Interviewer: The target is Mu-like prophage protein GP36 from Ignavibacteriota.

Target sequence: MAYINQEILERYISGEELTRLTDDNNNGSVNITVLDEAINVASNEFDNYLRDIYDTLQFPFPLPDMLTQIIVDITIYNLYKRRYRLDMPESITKIYETAIDKLSKISRGEIQLTLPKKSTAGFIKINKTDSDRLFSREELDKL

Starting minibinder: SEEILREMEELRRRHEAERERINRDYFRRLRELQQSGDKREARREKREAQRKFGREMNQAADRYDRAMQRLEERLRRAQQ

Backbone model:
Amino acid sequence: MAYINQEILERYISGEELTRLTDDNNNGSVNITVLDEAINVASNEFDNYLRDIYDTLQFPFPLPDMLTQIIVDITIYNLYKRRYRLDMPESITKIYETAIDKLSKISRGEIQLTLPKKSTAGFIKINKTDSDRLFSREELDKL
Amino acid sequence: SEEILREMEELRRRHEAERERINRDYFRRLRELQQSGDKREARREKREAQRKFGREMNQAADRYDRAMQRLEERLRRAQQ
């Protein structure tokens, strides 16, 4: 599942560099299968950090710029890691670490997004095994 | 109201599957265009595919949001 696409990614990295990072068979073009996998891995990592607080199924495309850049940075890191197993560029690693740090802060609530949240106040938790508890404390008080 | 909760879970599952289909169709289209001999036309069609992807994702999200809101209202009424 992808939160970014190749057009968005190309705002941050050239198509020529994407070809160098993905063209395992020397076809002279971006390997779309490799790119798709790298985007999906980055998107899944992003989801893992956000899904307990936010309803990522309601997220718009494109995401706000900060989140787009986080996923872009992780995707680029994953592409470099494929090619440079022993000698990752330090700048790419630092950018990745910053992106993960931001995701960590979002998951702890230290950075708050203006995006749809999973409500625990006044609404039903439909992703939990306790789904039979259908009212918040506030709603029970209204009855 | 277990029925309404099952409908909500099914809605989530269908929406996740729809987003995955949109994603697969987009990347399949990119692969097709990559095999094209007309690179200028392929670039134009790639941009169109990217715009279509964004529209379909936002349309799917809007449909999910509206459908979930209706189920949430039905559940609220059933619990009164």

Designer: Every structure and binding outcome here is a computed prediction, not a measurement.

Interviewer: What does G54D do, on the binder's second helix?

Designer: The calculation disfavors it. Gly54 only grazes target Phe61, and with aspartate the binder has no reliable placement. A charge may sit poorly beside that aromatic ring.

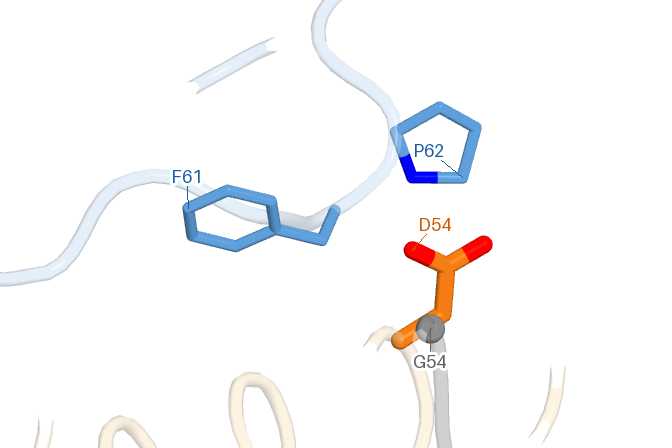
G54D near Phe61 and Pro62, with the old side chain gray, the new one orange and target residues blue. Only one of the repeated predictions is pictured each time, with dashes for its possible hydrogen bonds; the discussion ignores those that don't recur across predictions.

Interviewer: And N23E, on the first helix?

Designer: It is less likely to bind, by the model. Asn23 brushes target Met1, Ala2, Asp36 and Asn40, whereas the glutamate design cannot be placed confidently. Repulsion from target Asp36 is a plausible cause.

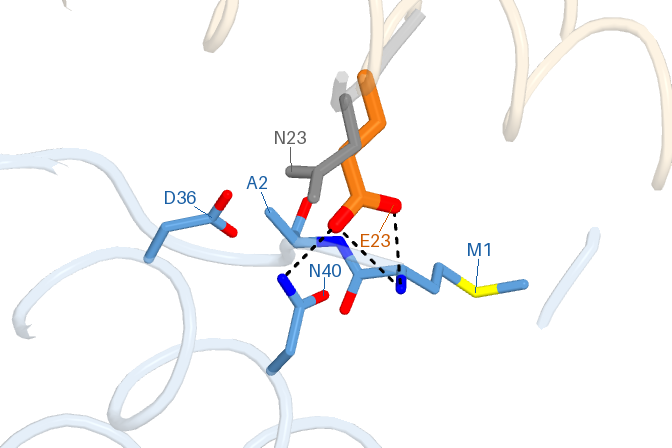
N23E with target Met1, Ala2, Asp36 and Asn40.

Interviewer: How about F53V, on the second helix?

Designer: It underperforms in silico. Phe53 rests against target Phe61, and valine yields no convincing complex, probably because it is too short to replace that aromatic contact.

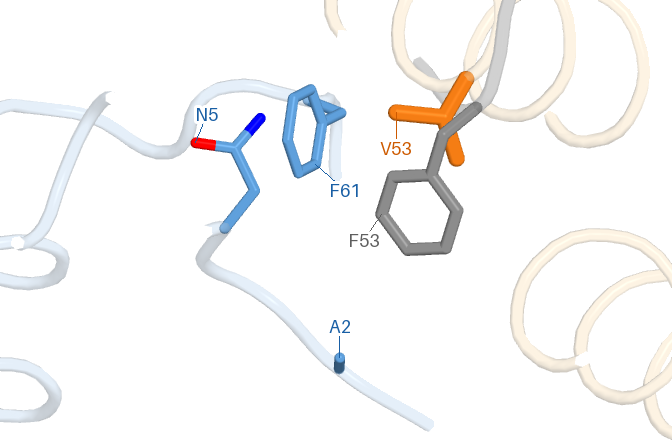
F53V with target Ala2, Asn5 and Phe61.

Interviewer: What about M8F, early in the first helix?

Designer: The prediction is essentially unchanged. Neither methionine nor phenylalanine keeps steady contact with the target, so the starting design remains the parent.

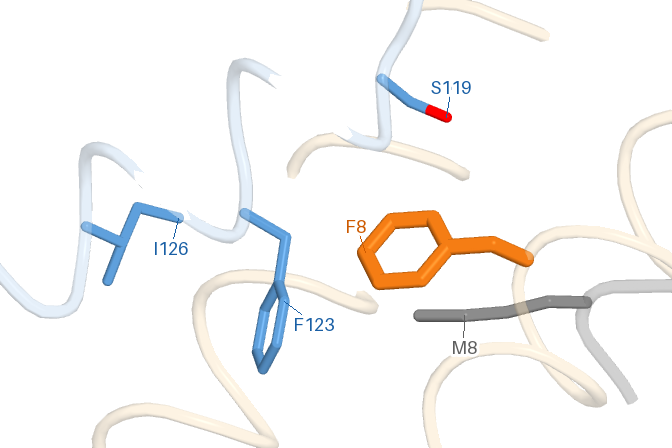
M8F with target Ser119, Phe123 and Ile126.

Interviewer: And R12H, a turn further along?

Designer: It is strongly disfavored by the calculation. Arg12 lies against target Leu57, and histidine leaves the binder's placement uncertain. Arginine's reach or charge may matter here.

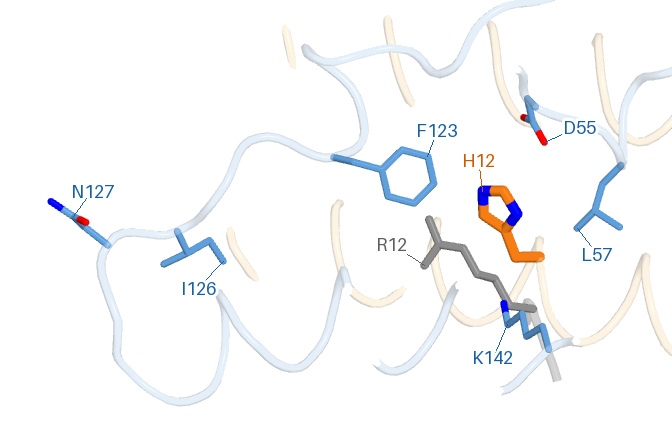
R12H with target residues including Asp55 and Leu57.

Interviewer: What happens with F27W, also on the first helix?

Designer: This design is far more likely to bind, by the model, and becomes the parent. Phe27 touches target Ile32 and Asp36. Tryptophan keeps both, reaches target Gln6, Leu35 and Ile39, and hydrogen-bonds to Asp36. Its larger ring, with an NH donor, seems to suit a hydrophobic patch bordered by an acid. Elsewhere, binder Arg31 gains a salt bridge with target Asp36, and binder Tyr26 and Lys46 gain hydrogen bonds to target Gln6.

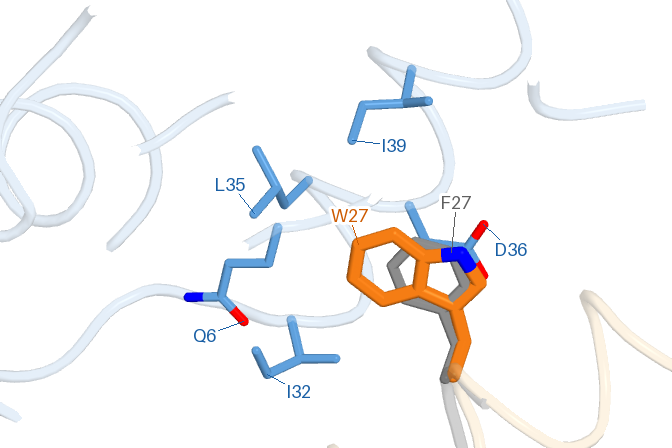
F27W with target Gln6, Ile32, Leu35, Asp36 and Ile39.

Interviewer: How does R19N+L30F+N58D fare, across both helices?

Designer: It underperforms the parent badly in silico, with no dependable pose. In the parent, Arg19 meets target Met1, Leu30 meets target Ile32, and Asn58 hydrogen-bonds to the backbone of target Phe61. Aspartate lacks asparagine's amide donor, but any of these substitutions could be responsible.

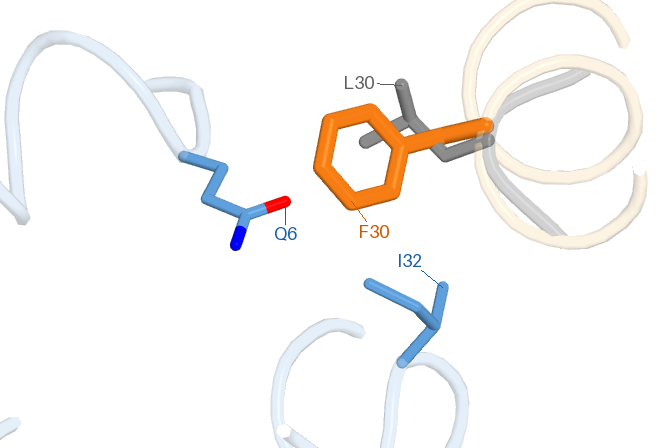
L30F, laid onto the parent's pose, with target Gln6 and Ile32.

Interviewer: And R12Q+R19L+Q34H, all on the first helix?

Designer: The calculation heavily disfavors it and settles on no trustworthy complex. The parent's arginines contact target Leu57 and Met1, while its Gln34 hydrogen-bonds to target Ser29 and the Val30 backbone. The individual effects cannot be separated.

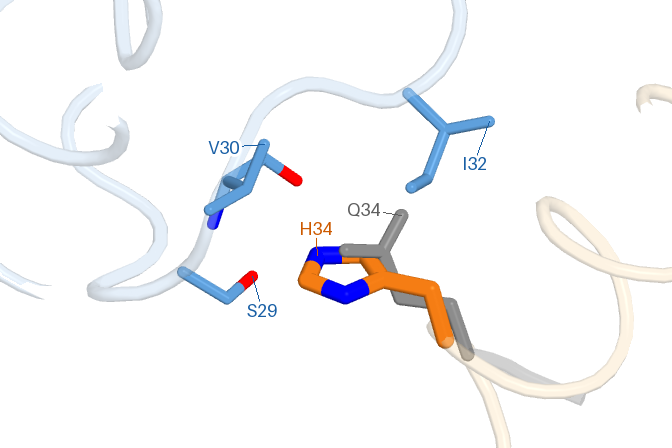
Q34H, laid onto the parent's pose, with target Ser29, Val30 and Ile32.

Interviewer: What about K46Q, on the second helix?

Designer: Binding is far less likely, by the model. Glutamine keeps lysine's hydrogen bond to target Gln6, though binder Gln50 loses its bond to the backbone of target Glu7. Those contacts hardly explain so large a drop. Losing a positive charge near target Glu10 might contribute.

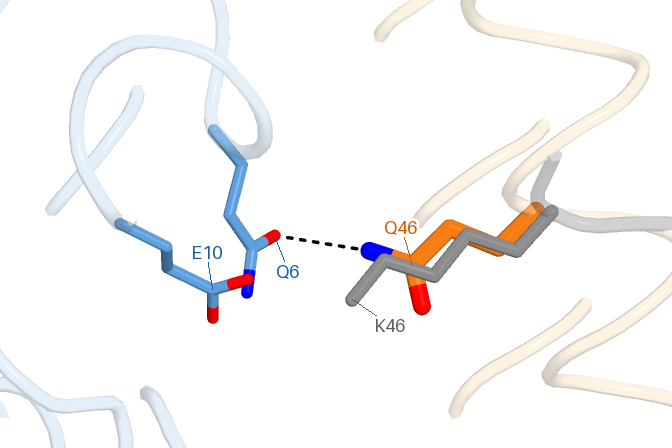
K46Q with target Gln6 and Glu10.

Interviewer: What comes of R12Q+E16G+E72F?

Designer: In silico, it underperforms by a wide margin. Gln12 still meets target Leu57, but Gly16 nearly loses that contact. On the second helix, Phe72 rests on target Ser119 without glutamate's hydrogen bond. Binder Arg19 gains bonds to the target backbone at Thr56 and Leu57, while binder Tyr26, Phe53 and Asn58 lose contacts. Glycine may also loosen the helix, though no substitution is isolated.

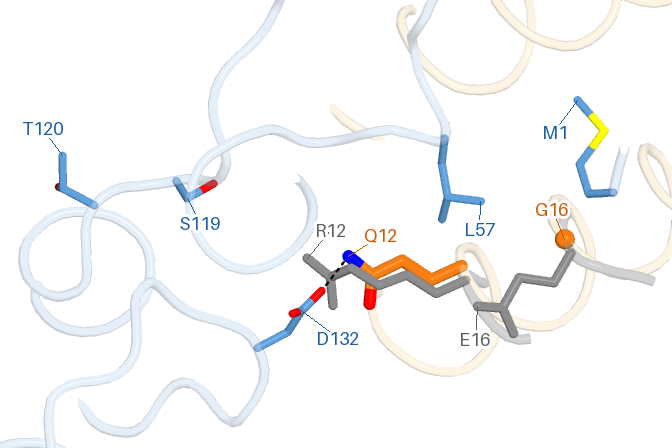
R12Q+E16G with target residues including Met1 and Leu57.

Interviewer: And Q50N, on the second helix?

Designer: The calculation favors it, so it joins F27W in the parent. The shorter amide still lies against target Glu7 but gives up the backbone hydrogen bond. Binder Asn23 gains contact with target Ala2, and binder Lys46 loses its bond to target Gln6. These contacts do not clearly explain the gain.

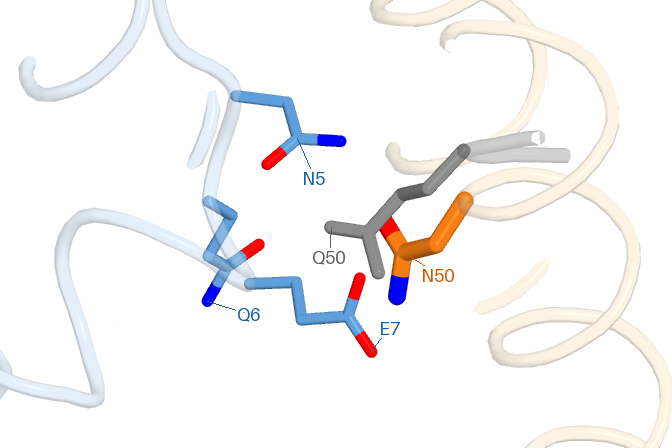
Q50N with target Asn5, Gln6 and Glu7.

Interviewer: What does D65K do, further along that helix?

Designer: It performs on a par with the parent in silico and is not kept. Both side chains lean on target Gln58, a neutral partner that seems indifferent to the charge reversal.

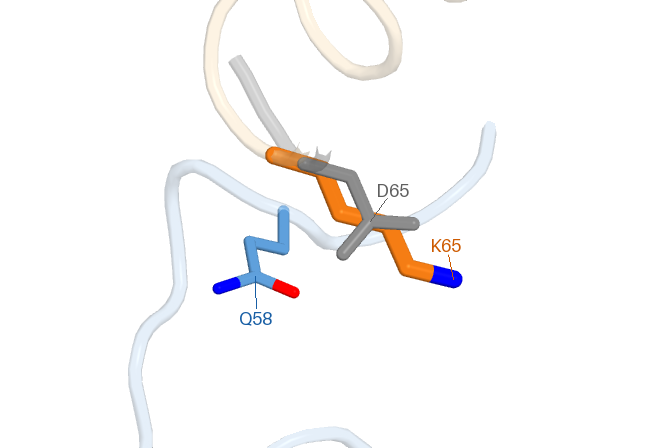
D65K with target Gln58.

Interviewer: And H15A+L30V+D65K?

Designer: That design outperforms the parent in silico and replaces it. Ala15 settles against target Leu57, which histidine only skims. Val30 keeps target Ile32 but releases Gln6, and Lys65 stays on target Gln58. Binder Asn23 gains a hydrogen bond to target Asp36, and binder Gln34 adds packing against target Ser29. Binder Arg31 trades its salt bridge for a hydrogen bond to target Thr33. Since D65K alone is neutral, the smaller first-helix side chains may allow a closer fit, but neither can take sole credit.

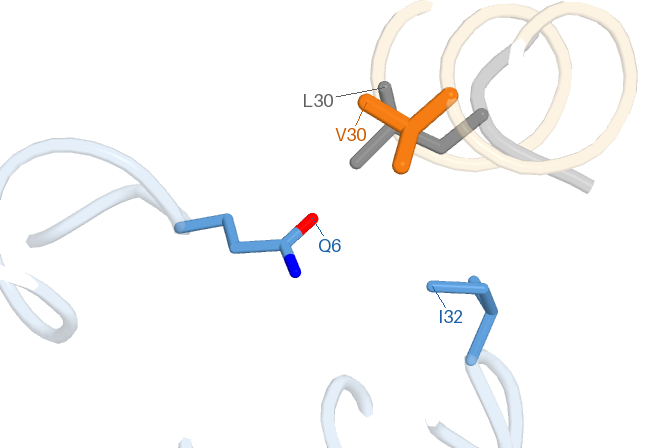
L30V with target Gln6 and Ile32.

Interviewer: How does R31Y fare, on the first helix?

Designer: It is about as likely to bind, by the model, and the parent stays. Tyrosine holds the contact with target Ile32 but drops the hydrogen bond to Thr33, suggesting that bond is dispensable.

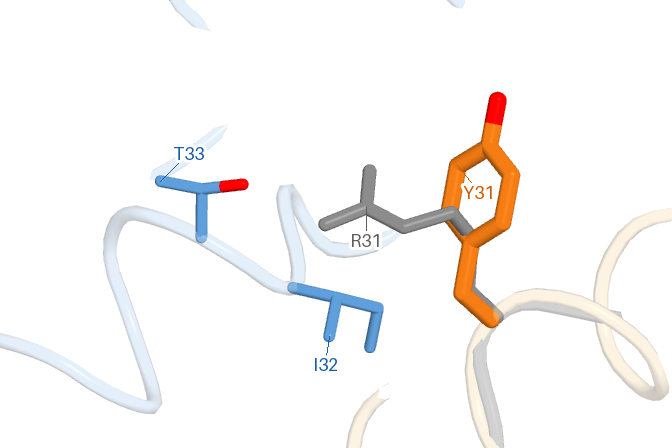
R31Y with target Ile32 and Thr33.

Interviewer: What about L5E+G54A+K65R?

Designer: The calculation has no clear preference, so none is carried forward. Binder position 5 makes no lasting contact either way, and Arg65 meets target Gln58 as lysine does. Ala54 touches target Phe61 more fully than glycine, so a small nonpolar group appears acceptable where aspartate is disfavored.

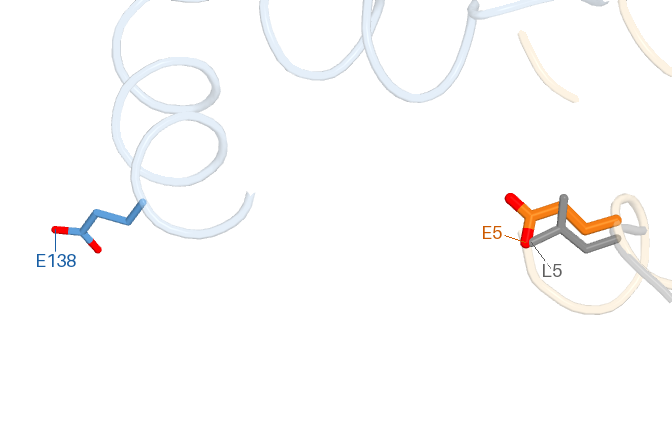
L5E with target Glu138.

Interviewer: And N50L+Y64D+L75F, all on the second helix?

Designer: It is much less likely to bind, by the model. Leu50 keeps target Glu7 and adds Phe61, but Asp64 loses tyrosine's hold on target Asp55, Leu57 and Gln58. Phe75 only brushes target Ala121, whereas leucine rests on Gly122. The binder shifts, its Arg12 gaining a salt bridge with target Asp55 while its Ala15, Tyr26 and Gln34 lose contacts. Losing the tyrosine is a plausible cause, but it is not isolated.

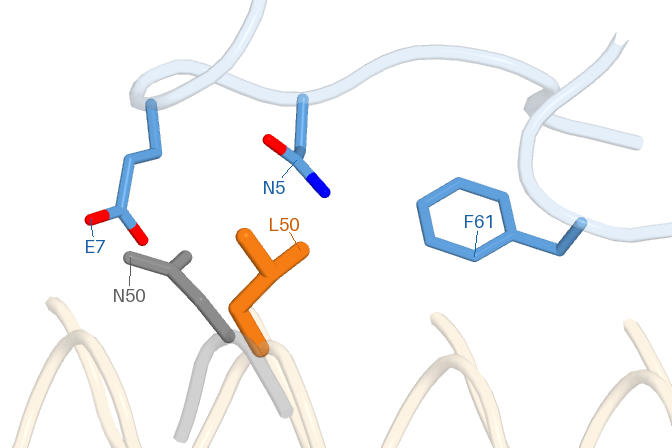
N50L with target Asn5, Glu7 and Phe61.

Interviewer: Which design ranks highest overall?

Designer: The one carrying H15A+F27W+L30V+Q50N+D65K. It far outperforms the start in silico, with a confidently modeled interface.

Final sequence: SEEILREMEELRRRAEAERERINRDYWRRVRELQQSGDKREARREKREANRKFGREMNQAADRYKRAMQRLEERLRRAQQ

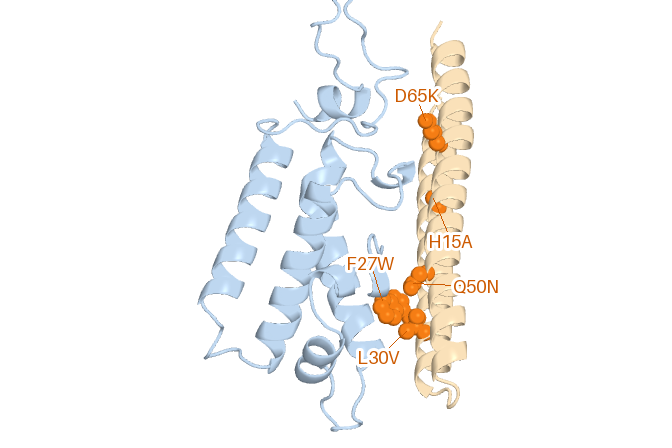
The final complex, with the target pale blue, the binder pale orange and side chains that differ from the start as orange spheres.

Interviewer: What does this target want from a binder?

Designer: The predictions most clearly favor tryptophan at binder position 27, covering target Ile32, Leu35 and Ile39 and hydrogen-bonding to Asp36. Single substitutions also support binder Arg12 against target Leu57, Asn23 beside target Asp36, Lys46 near target Gln6, the short amide of Asn50 at target Glu7, and aromatic Phe53 against target Phe61.

With less certainty, because the evidence comes from combinations, they favor small side chains at binder positions 15 and 30 and keeping the hydrogen-bonding Arg19, Gln34, Asn58 and Tyr64. Binder positions 8, 31 and 65 tolerate the alternatives tried. The predictions argue against acids at binder positions 23 and 54, shrinking Phe53, and giving up the long, positive side chains of Arg12 and Lys46.